How does a small protein grip a surface that mixes greasy side chains, exposed backbone and positive charge? Nonpolar groups gain from being covered, but polar groups give up water when buried and need a partner in return. Our target, a thioredoxin domain-containing protein from Phyllobacteriaceae, poses this problem to a 66-residue minibinder.

The target sequence, possibly one domain of the protein, is: MLLNIWATWCVPCREEMPALDRLQAKLGGPGFEVVPLSIDRDGLPKVKGFYDELGLEAMGIYLDDTGKAAYRLGAVGIPTTLLINPDGLETGRLVGPAEWDSSELVDLIQQQLEKAPGKAS

The binder starts as: MTKEQREFAIEFLKEWKKNMIALIEYLEKKKKEMGEEEFEEFAEESLSEMFDGHVFLLKVNLEEMQ

Folding the sequences together gives this model.
Amino acid sequence: MLLNIWATWCVPCREEMPALDRLQAKLGGPGFEVVPLSIDRDGLPKVKGFYDELGLEAMGIYLDDTGKAAYRLGAVGIPTTLLINPDGLETGRLVGPAEWDSSELVDLIQQQLEKAPGKAS
Amino acid sequence: MTKEQREFAIEFLKEWKKNMIALIEYLEKKKKEMGEEEFEEFAEESLSEMFDGHVFLLKVNLEEMQ
């Protein structure tokens, strides 16, 4: 899971969202999901309107209007993005925006997924 | 405030500063794309939302650290 903590009022968050959506379209499946967790307090209508404005089609909408998830994850600011393995362990963290669908980041993410043990059934 | 709370607040303010700079640059671009009345309303809403969002997030973190 690539967990991204963001908000509609955060300009650097907005700038990277299309790349995150393209990453989800490219790598999304049973073994990997981009999870853009919004901390917006205004709820679903605001976030959905923003998805429509940017044409975000691959990613789902995830909300935490309490801000407690950001605290539990230790985010000192947004955007903050965490790579979490199938066991729920953080294996990587980046503070600030990135070009998430770049070949460099795609390769790094795929390498981390290959290192993580597959889910035991 | 504890030492942990003070250290968090300093790093939080540094990240907030980066967000403020980004918003200023964004608003300068939007100013060129809008009429004056439309821009004034847009800028006021944008600044208010960004400020309120950061205040909320800071408060949650400081309260949870107690």

At the outset, the binder's first helix lies against the target's Val11, Pro12 and Arg14 and the loop from Val76 to Ile78. Its second helix runs past the target's Trp9, Ile39, Arg41 and Lys46 and the stretch from Thr66 to Tyr71. Nothing here is measured in a laboratory: every structure and outcome comes from computational prediction. Each variant is made from, and compared with, the best design so far, which we call the parent sequence.

What happens with H54Q and N61A together? The binder's His54 rests on the target's Trp9, and its Asn61 on the target's Tyr71. The variant performs about the same in silico, so the parent sequence stays. Gln54 and Ala61 keep those partners, and binder Phe56 and Leu57 pick up target Gly67 and Trp9, while Glu64 loses a backbone hydrogen bond with Tyr71. These gains and losses may simply cancel.

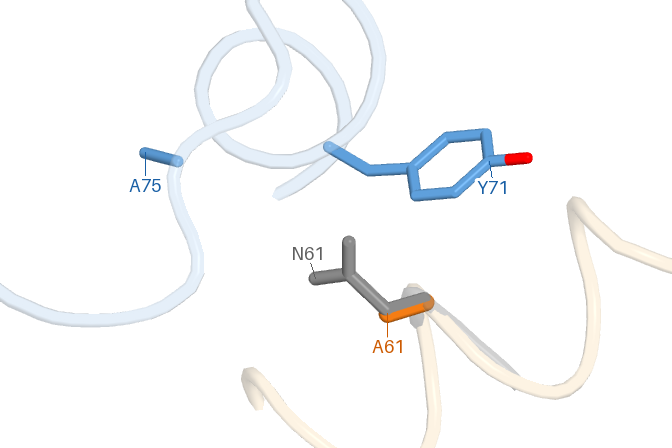
N61A is shown near Tyr71 and Ala75, with the old side chain gray, the new one orange and target residues blue. Only one of the repeated predictions is pictured each time, with dashes for its possible hydrogen bonds; a bond that most other predictions lack is treated as absent in the text.

Suppose we pair E45K with N61I, changing a glutamate with no steady target contact and the asparagine on the target's Tyr71? The modelled interface improves, and both substitutions enter the parent sequence. Lys45 also finds no steady partner, Ile61 lies against Tyr71, and binder Glu15 now reaches target Val95. A nonpolar side chain plausibly suits the aromatic ring better than an amide does, although the charge reversal could contribute from a distance.

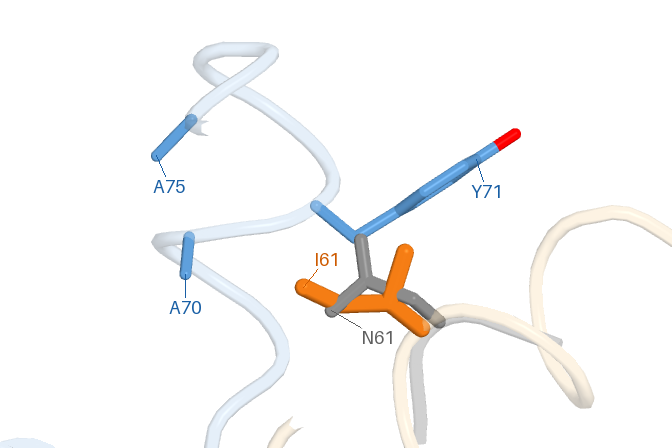
N61I is shown with the target's Ala70, Tyr71 and Ala75.

What about N19R with F56Q? The binder's Asn19 touches target Pro12 and hydrogen-bonds to the backbone of Ile78, while its Phe56 lies on target Arg41 and Thr66. The pair is predicted to destabilize the complex severely and is dropped. No reliable binding arrangement emerges, so we cannot read new contacts. Arginine may be too long for the backbone site, or glutamine a poor replacement for a flat ring.

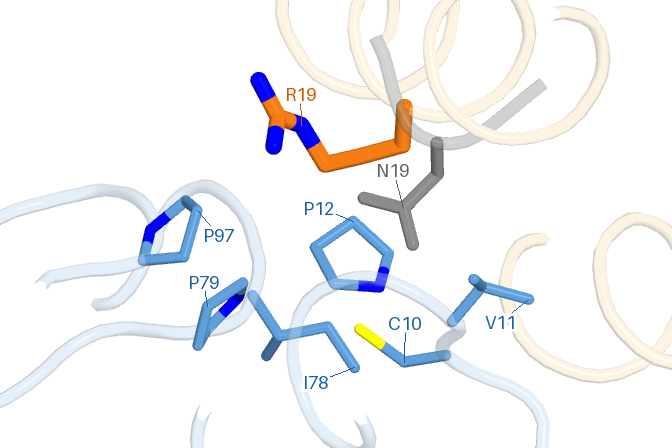
N19R is shown with target residues including Pro12 and Ile78.

How does the binder respond to L23T and E49A? Its Leu23 contacts the target's Val11, and its Glu49 forms a salt bridge with the target's Lys46. This variant underperforms badly in silico. Thr23 still meets Val11, but Ala49 only grazes Trp9, and the salt bridge is gone. Elsewhere, binder Phe8 gains target Tyr71 and Gly74, Leu57 gains Trp9, and Met65 leaves Tyr71. The missing charge pair is a likely cost, though the smaller, more polar threonine may matter too.

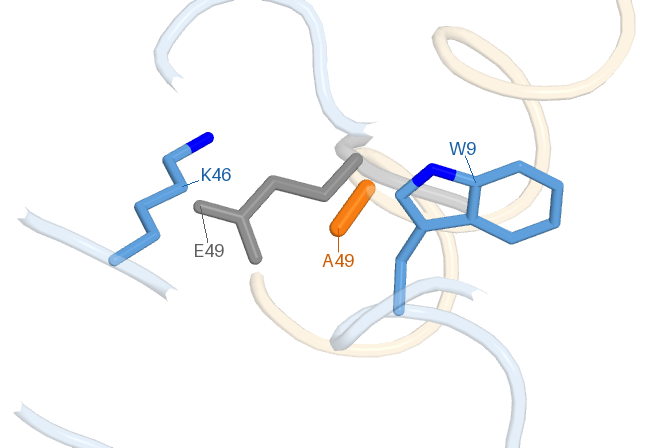
E49A is shown with the target's Trp9 and Lys46.

Now take E11K, where the binder's glutamate just brushes target Val76, together with E49Y, at the salt bridge to target Lys46. What follows? The modelled interface deteriorates sharply, and the parent sequence stands. The binder has no dependable placement on the target. Tyrosine cannot supply glutamate's negative charge, but this pair does not tell us which substitution is responsible.

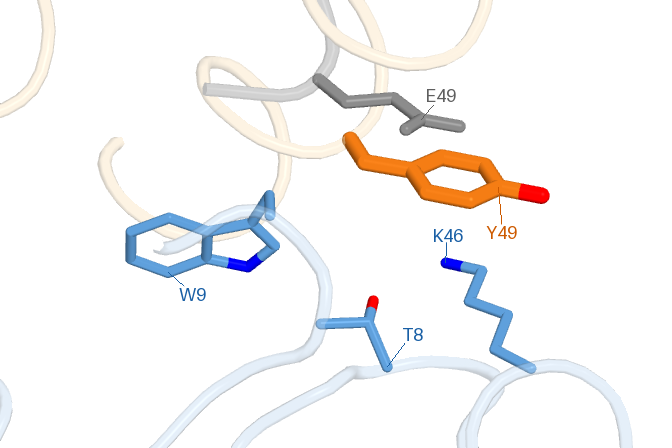
E49Y is shown with the target's Thr8, Trp9 and Lys46.

And E49Y by itself, replacing only the partner of the target's Lys46? It is expected to reduce affinity greatly, again leaving the binder's position uncertain. This substitution is therefore enough to account for the previous result. Since the alanine variant also fares poorly, loss of the charge pair is a simpler explanation than tyrosine's bulk alone.

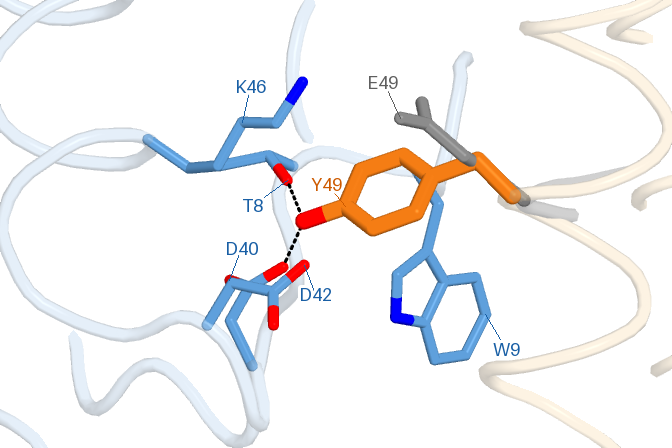
E49Y is shown with target residues including Trp9, Asp42 and Lys46.

What if E11K comes with M50T? The binder's Glu11 and Met50 make only glancing contact with the target's Val76 and Trp9, respectively. The variant outperforms the parent sequence in silico, and both substitutions are carried forward. Lys11 settles against Val76, presumably through its hydrocarbon stem, while Thr50 hydrogen-bonds to the backbone of Trp9. Both marginal contacts become definite ones, so either could explain the gain.

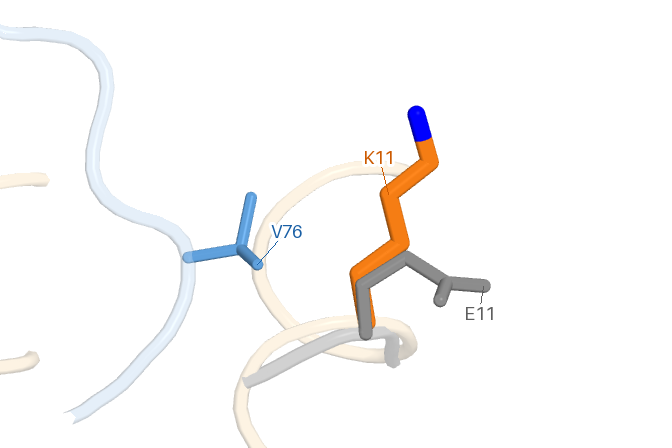
E11K is shown with the target's Val76.

Consider N19A with H54Y. What comes of changing both the asparagine bonded to the target's Ile78 backbone and the histidine on its Trp9? A large loss of affinity is predicted, and neither substitution is kept. Ala19 hardly reaches target Pro12, and binder Phe56 loses target Thr66. Tyr54 contacts Trp9 and Ile78 and makes its own hydrogen bond to the Ile78 backbone. Apparently, supplying that bond from the other helix is not enough, or the larger ring brings a cost of its own.

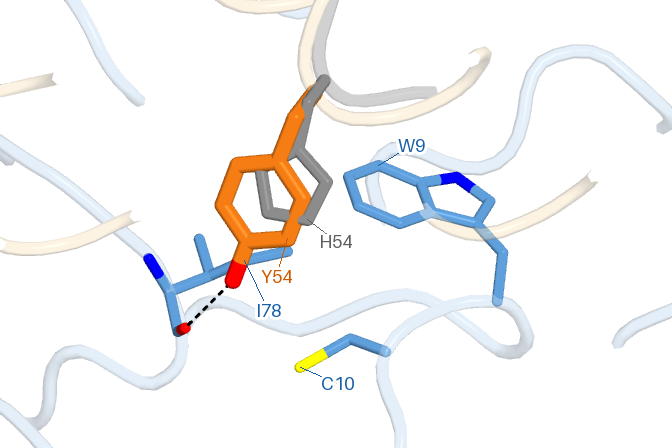
H54Y is shown with the target's Trp9, Cys10 and Ile78.

Where do F8W and I61V lead, given that the binder's Phe8 sits on target Val76 and its Ile61 on target Tyr71? The modelled interface deteriorates, so the parent sequence is retained. Trp8 trades the Val76 contact for a hydrogen bond to the backbone of target Ala75, and Val61 stays on Tyr71. Lost nonpolar coverage could be the reason, though the earlier alanine variant cautions against blaming a smaller residue at position 61 alone.

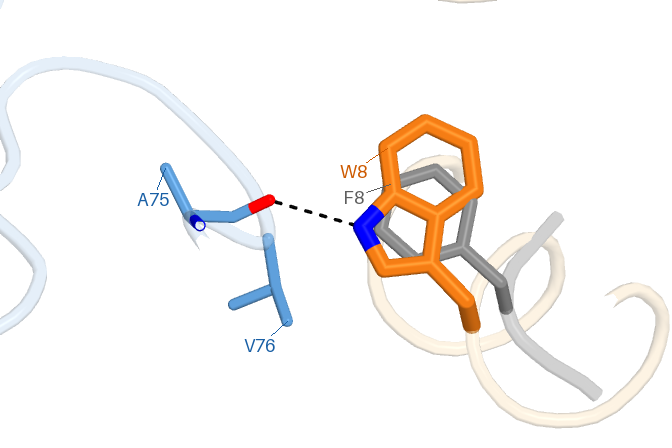
F8W is shown with the target's Ala75 and Val76.

Both Leu23 and Tyr26 of the binder lie against the target's Val11, so what do L23F and Y26D do? They are predicted to destabilize the complex substantially and are set aside. Both new residues still touch Val11, Asp26 forms a salt bridge with target Arg14, and binder Glu64 regains its backbone hydrogen bond with Tyr71. However, binder Lys30 now sits near Arg14, positive against positive. That repulsion, or a poorer fit around Val11, may outweigh the new bonds.

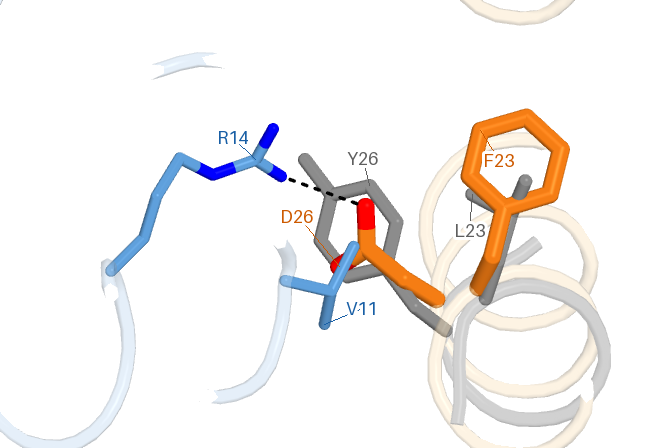
Y26D and L23F are shown with the target's Val11 and Arg14.

How do two aspartates, F56D and E64D, fare? The binder's Phe56 covers target Arg41 and Thr66, while its Glu64 touches target Lys68 and Tyr71 and, in this parent sequence, forms a salt bridge with Lys68. In silico, the variant underperforms by a wide margin. Asp56 pairs with Arg41 and Asp64 with Lys68, but the packing at both positions disappears, and binder Val60 loses Gly67 and Lys68. Exposed charge pairs probably cannot repay so much lost surface contact.

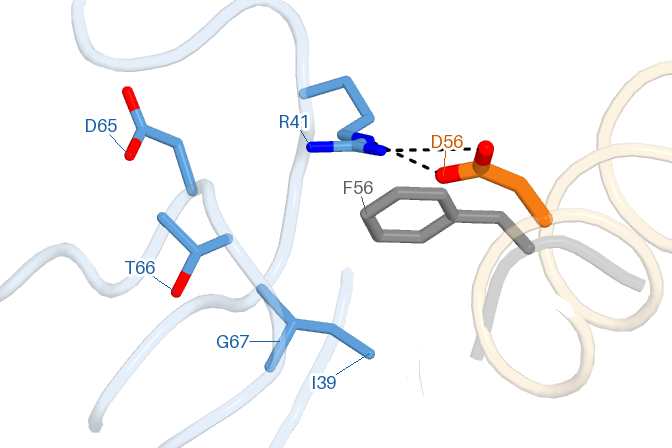
F56D is shown with target residues including Arg41, Thr66 and Gly67.

What does F56W alone do to the ring on the target's Arg41 and Thr66? It is expected to enhance affinity and joins the parent sequence. Trp56 keeps both partners and extends to target Asp65 and Gly67. Here the credit belongs to a single substitution. The broader indole likely covers more of this loop, which also fits the poor showing of the glutamine and aspartate variants.

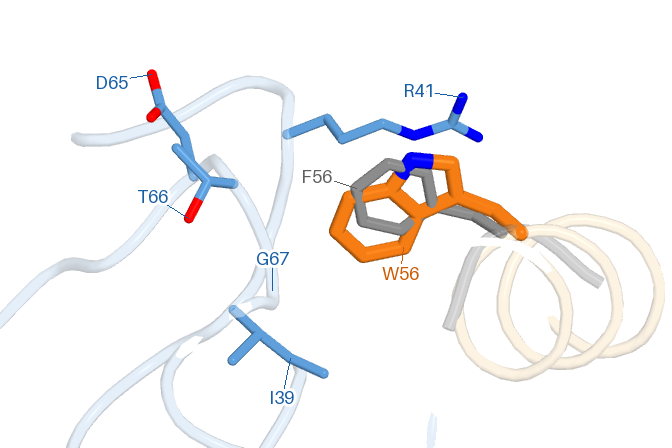
F56W is shown with target residues including Arg41, Asp65, Thr66 and Gly67.

What should we expect from N19Y with E64V? The binder's Asn19 meets target Pro12 and the Ile78 backbone, and its Glu64 meets target Lys68 and Tyr71. The modelled interface deteriorates drastically, and the pair is discarded. With no trustworthy docking to inspect, we can only infer the cause: tyrosine is unlikely to reproduce asparagine's short-reach hydrogen bond, and valine cannot form a salt bridge.

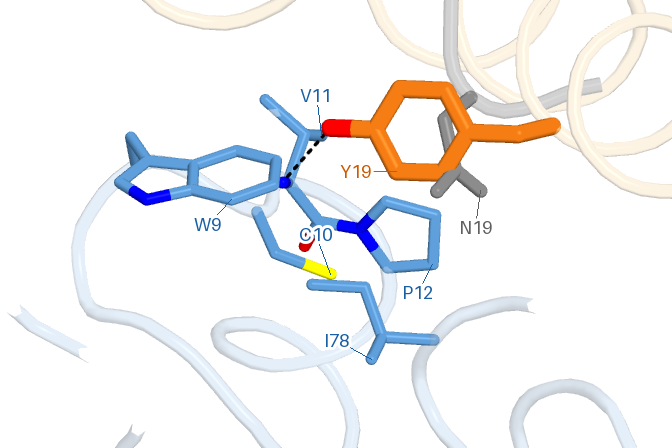
N19Y is shown with target residues including Pro12 and Ile78.

The binder's Gly53 scarcely touches the target's Trp9, so what is the effect of G53V? This substitution is predicted to destabilize the complex strongly, leaving the parent sequence unchanged. The binder no longer has a well-defined place on the target. Glycine may let the helix approach closely where a branched side chain would collide, so a residue with little contact is not necessarily free to change.

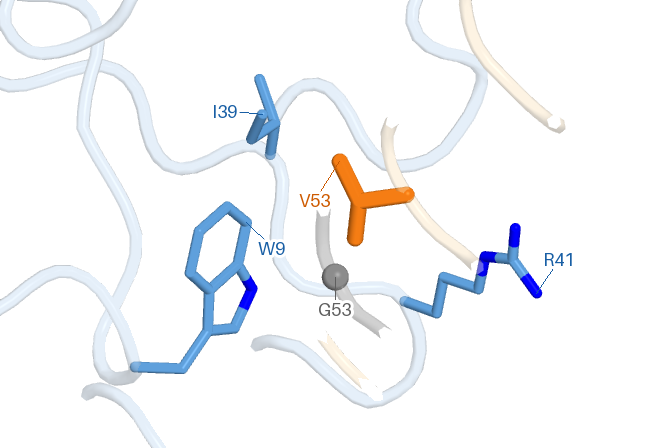
G53V is shown with the target's Trp9, Ile39 and Arg41.

What happens when L57K accompanies E64D? The binder's Leu57 rests on target Ile39, and its Glu64 spans target Lys68 and Tyr71. The variant falls far below the parent sequence in silico and yields no convincing bound structure. Putting a charge against nonpolar Ile39 is plausibly costly, but the shorter acid at position 64, also present in an earlier poor variant, may share the blame.

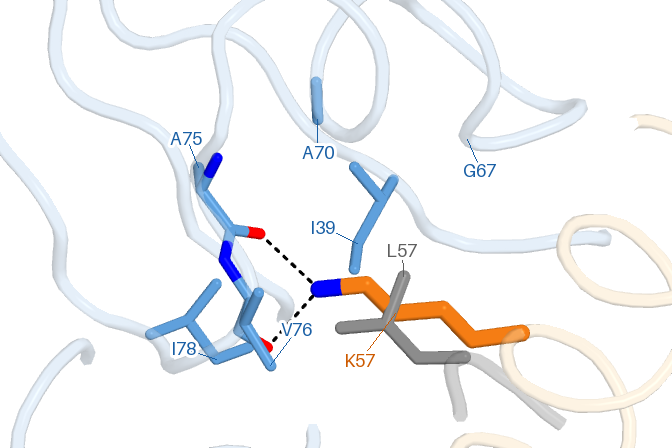
L57K is shown with target residues including Ile39, Val76 and Ile78.

How about Y26R with E64Q, altering the binder's ring on target Val11 and its salt bridge to target Lys68? The pair is expected to reduce affinity and is not adopted. Arg26 touches Val11 and target Arg14, bringing like charges together. Gln64 keeps contact with Lys68 and Tyr71 but loses the salt bridge, and binder Val60 slips off Lys68. Both substitutions seem electrostatically unfavorable, and their effects cannot be separated.

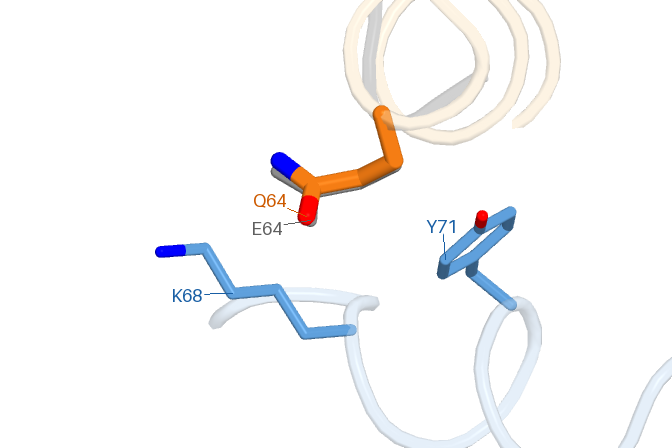
E64Q is shown with the target's Lys68 and Tyr71.

And what of N19M with M65Y? The binder's Asn19 bonds to the target's Ile78 backbone beside Pro12, and its Met65 leans on the target's Tyr71. The modelled interface deteriorates greatly, so the parent sequence stays. No credible arrangement of the complex appears. Methionine cannot donate asparagine's side-chain hydrogen bond, which offers one explanation, while the role of Tyr65 remains unresolved.

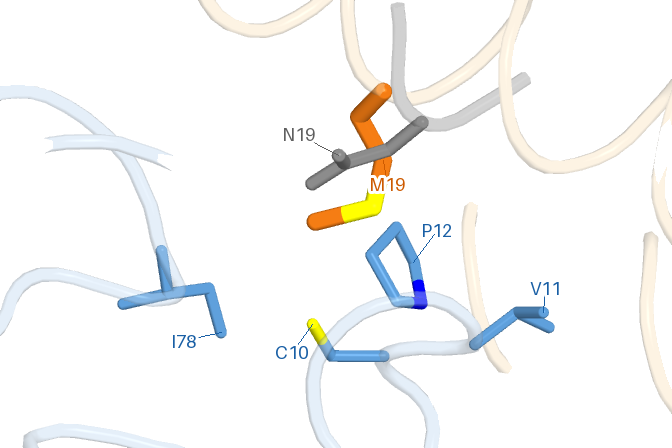
N19M is shown with the target's Cys10, Val11, Pro12 and Ile78.

The best design overall carries E11K, E45K, M50T, F56W and N61I. It far outperforms the starting design in silico, and its interface is predicted with confidence.

Its sequence is: MTKEQREFAIKFLKEWKKNMIALIEYLEKKKKEMGEEEFEEFAEKSLSETFDGHVWLLKVILEEMQ

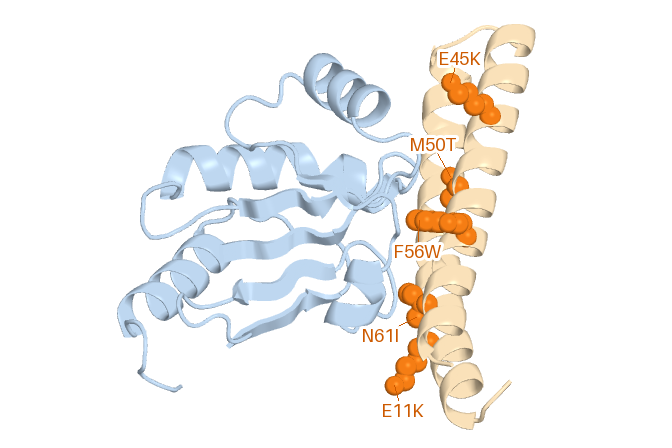
The final complex is shown with the target pale blue, the binder pale orange and side chains that differ from the start as orange spheres.

So what does this target want from a binder? The clearest predictions, from single substitutions, favor a broad aromatic at binder position 56 over the target's Arg41 and Asp65 to Gly67, glutamate at 49 opposite Lys46, and glycine rather than a branched residue at 53 beside Trp9.

Paired substitutions give less certain guidance. The predictions favor asparagine at binder position 19 for the target's Ile78 backbone, since every variant replacing it fares much worse. They also favor threonine at 50 for the Trp9 backbone, and glutamate at 64, long enough to touch Tyr71 while pairing with Lys68. The target's nonpolar patches appear best covered by the binder's Phe8 and the stem of Lys11 on Val76, Leu23 and Tyr26 on Val11, Leu57 on Ile39, and Ile61 on Tyr71. The same predictions argue against placing positive charge beside the target's Arg14, putting a charge against its Ile39, or giving up close packing merely to gain a salt bridge or hydrogen bond.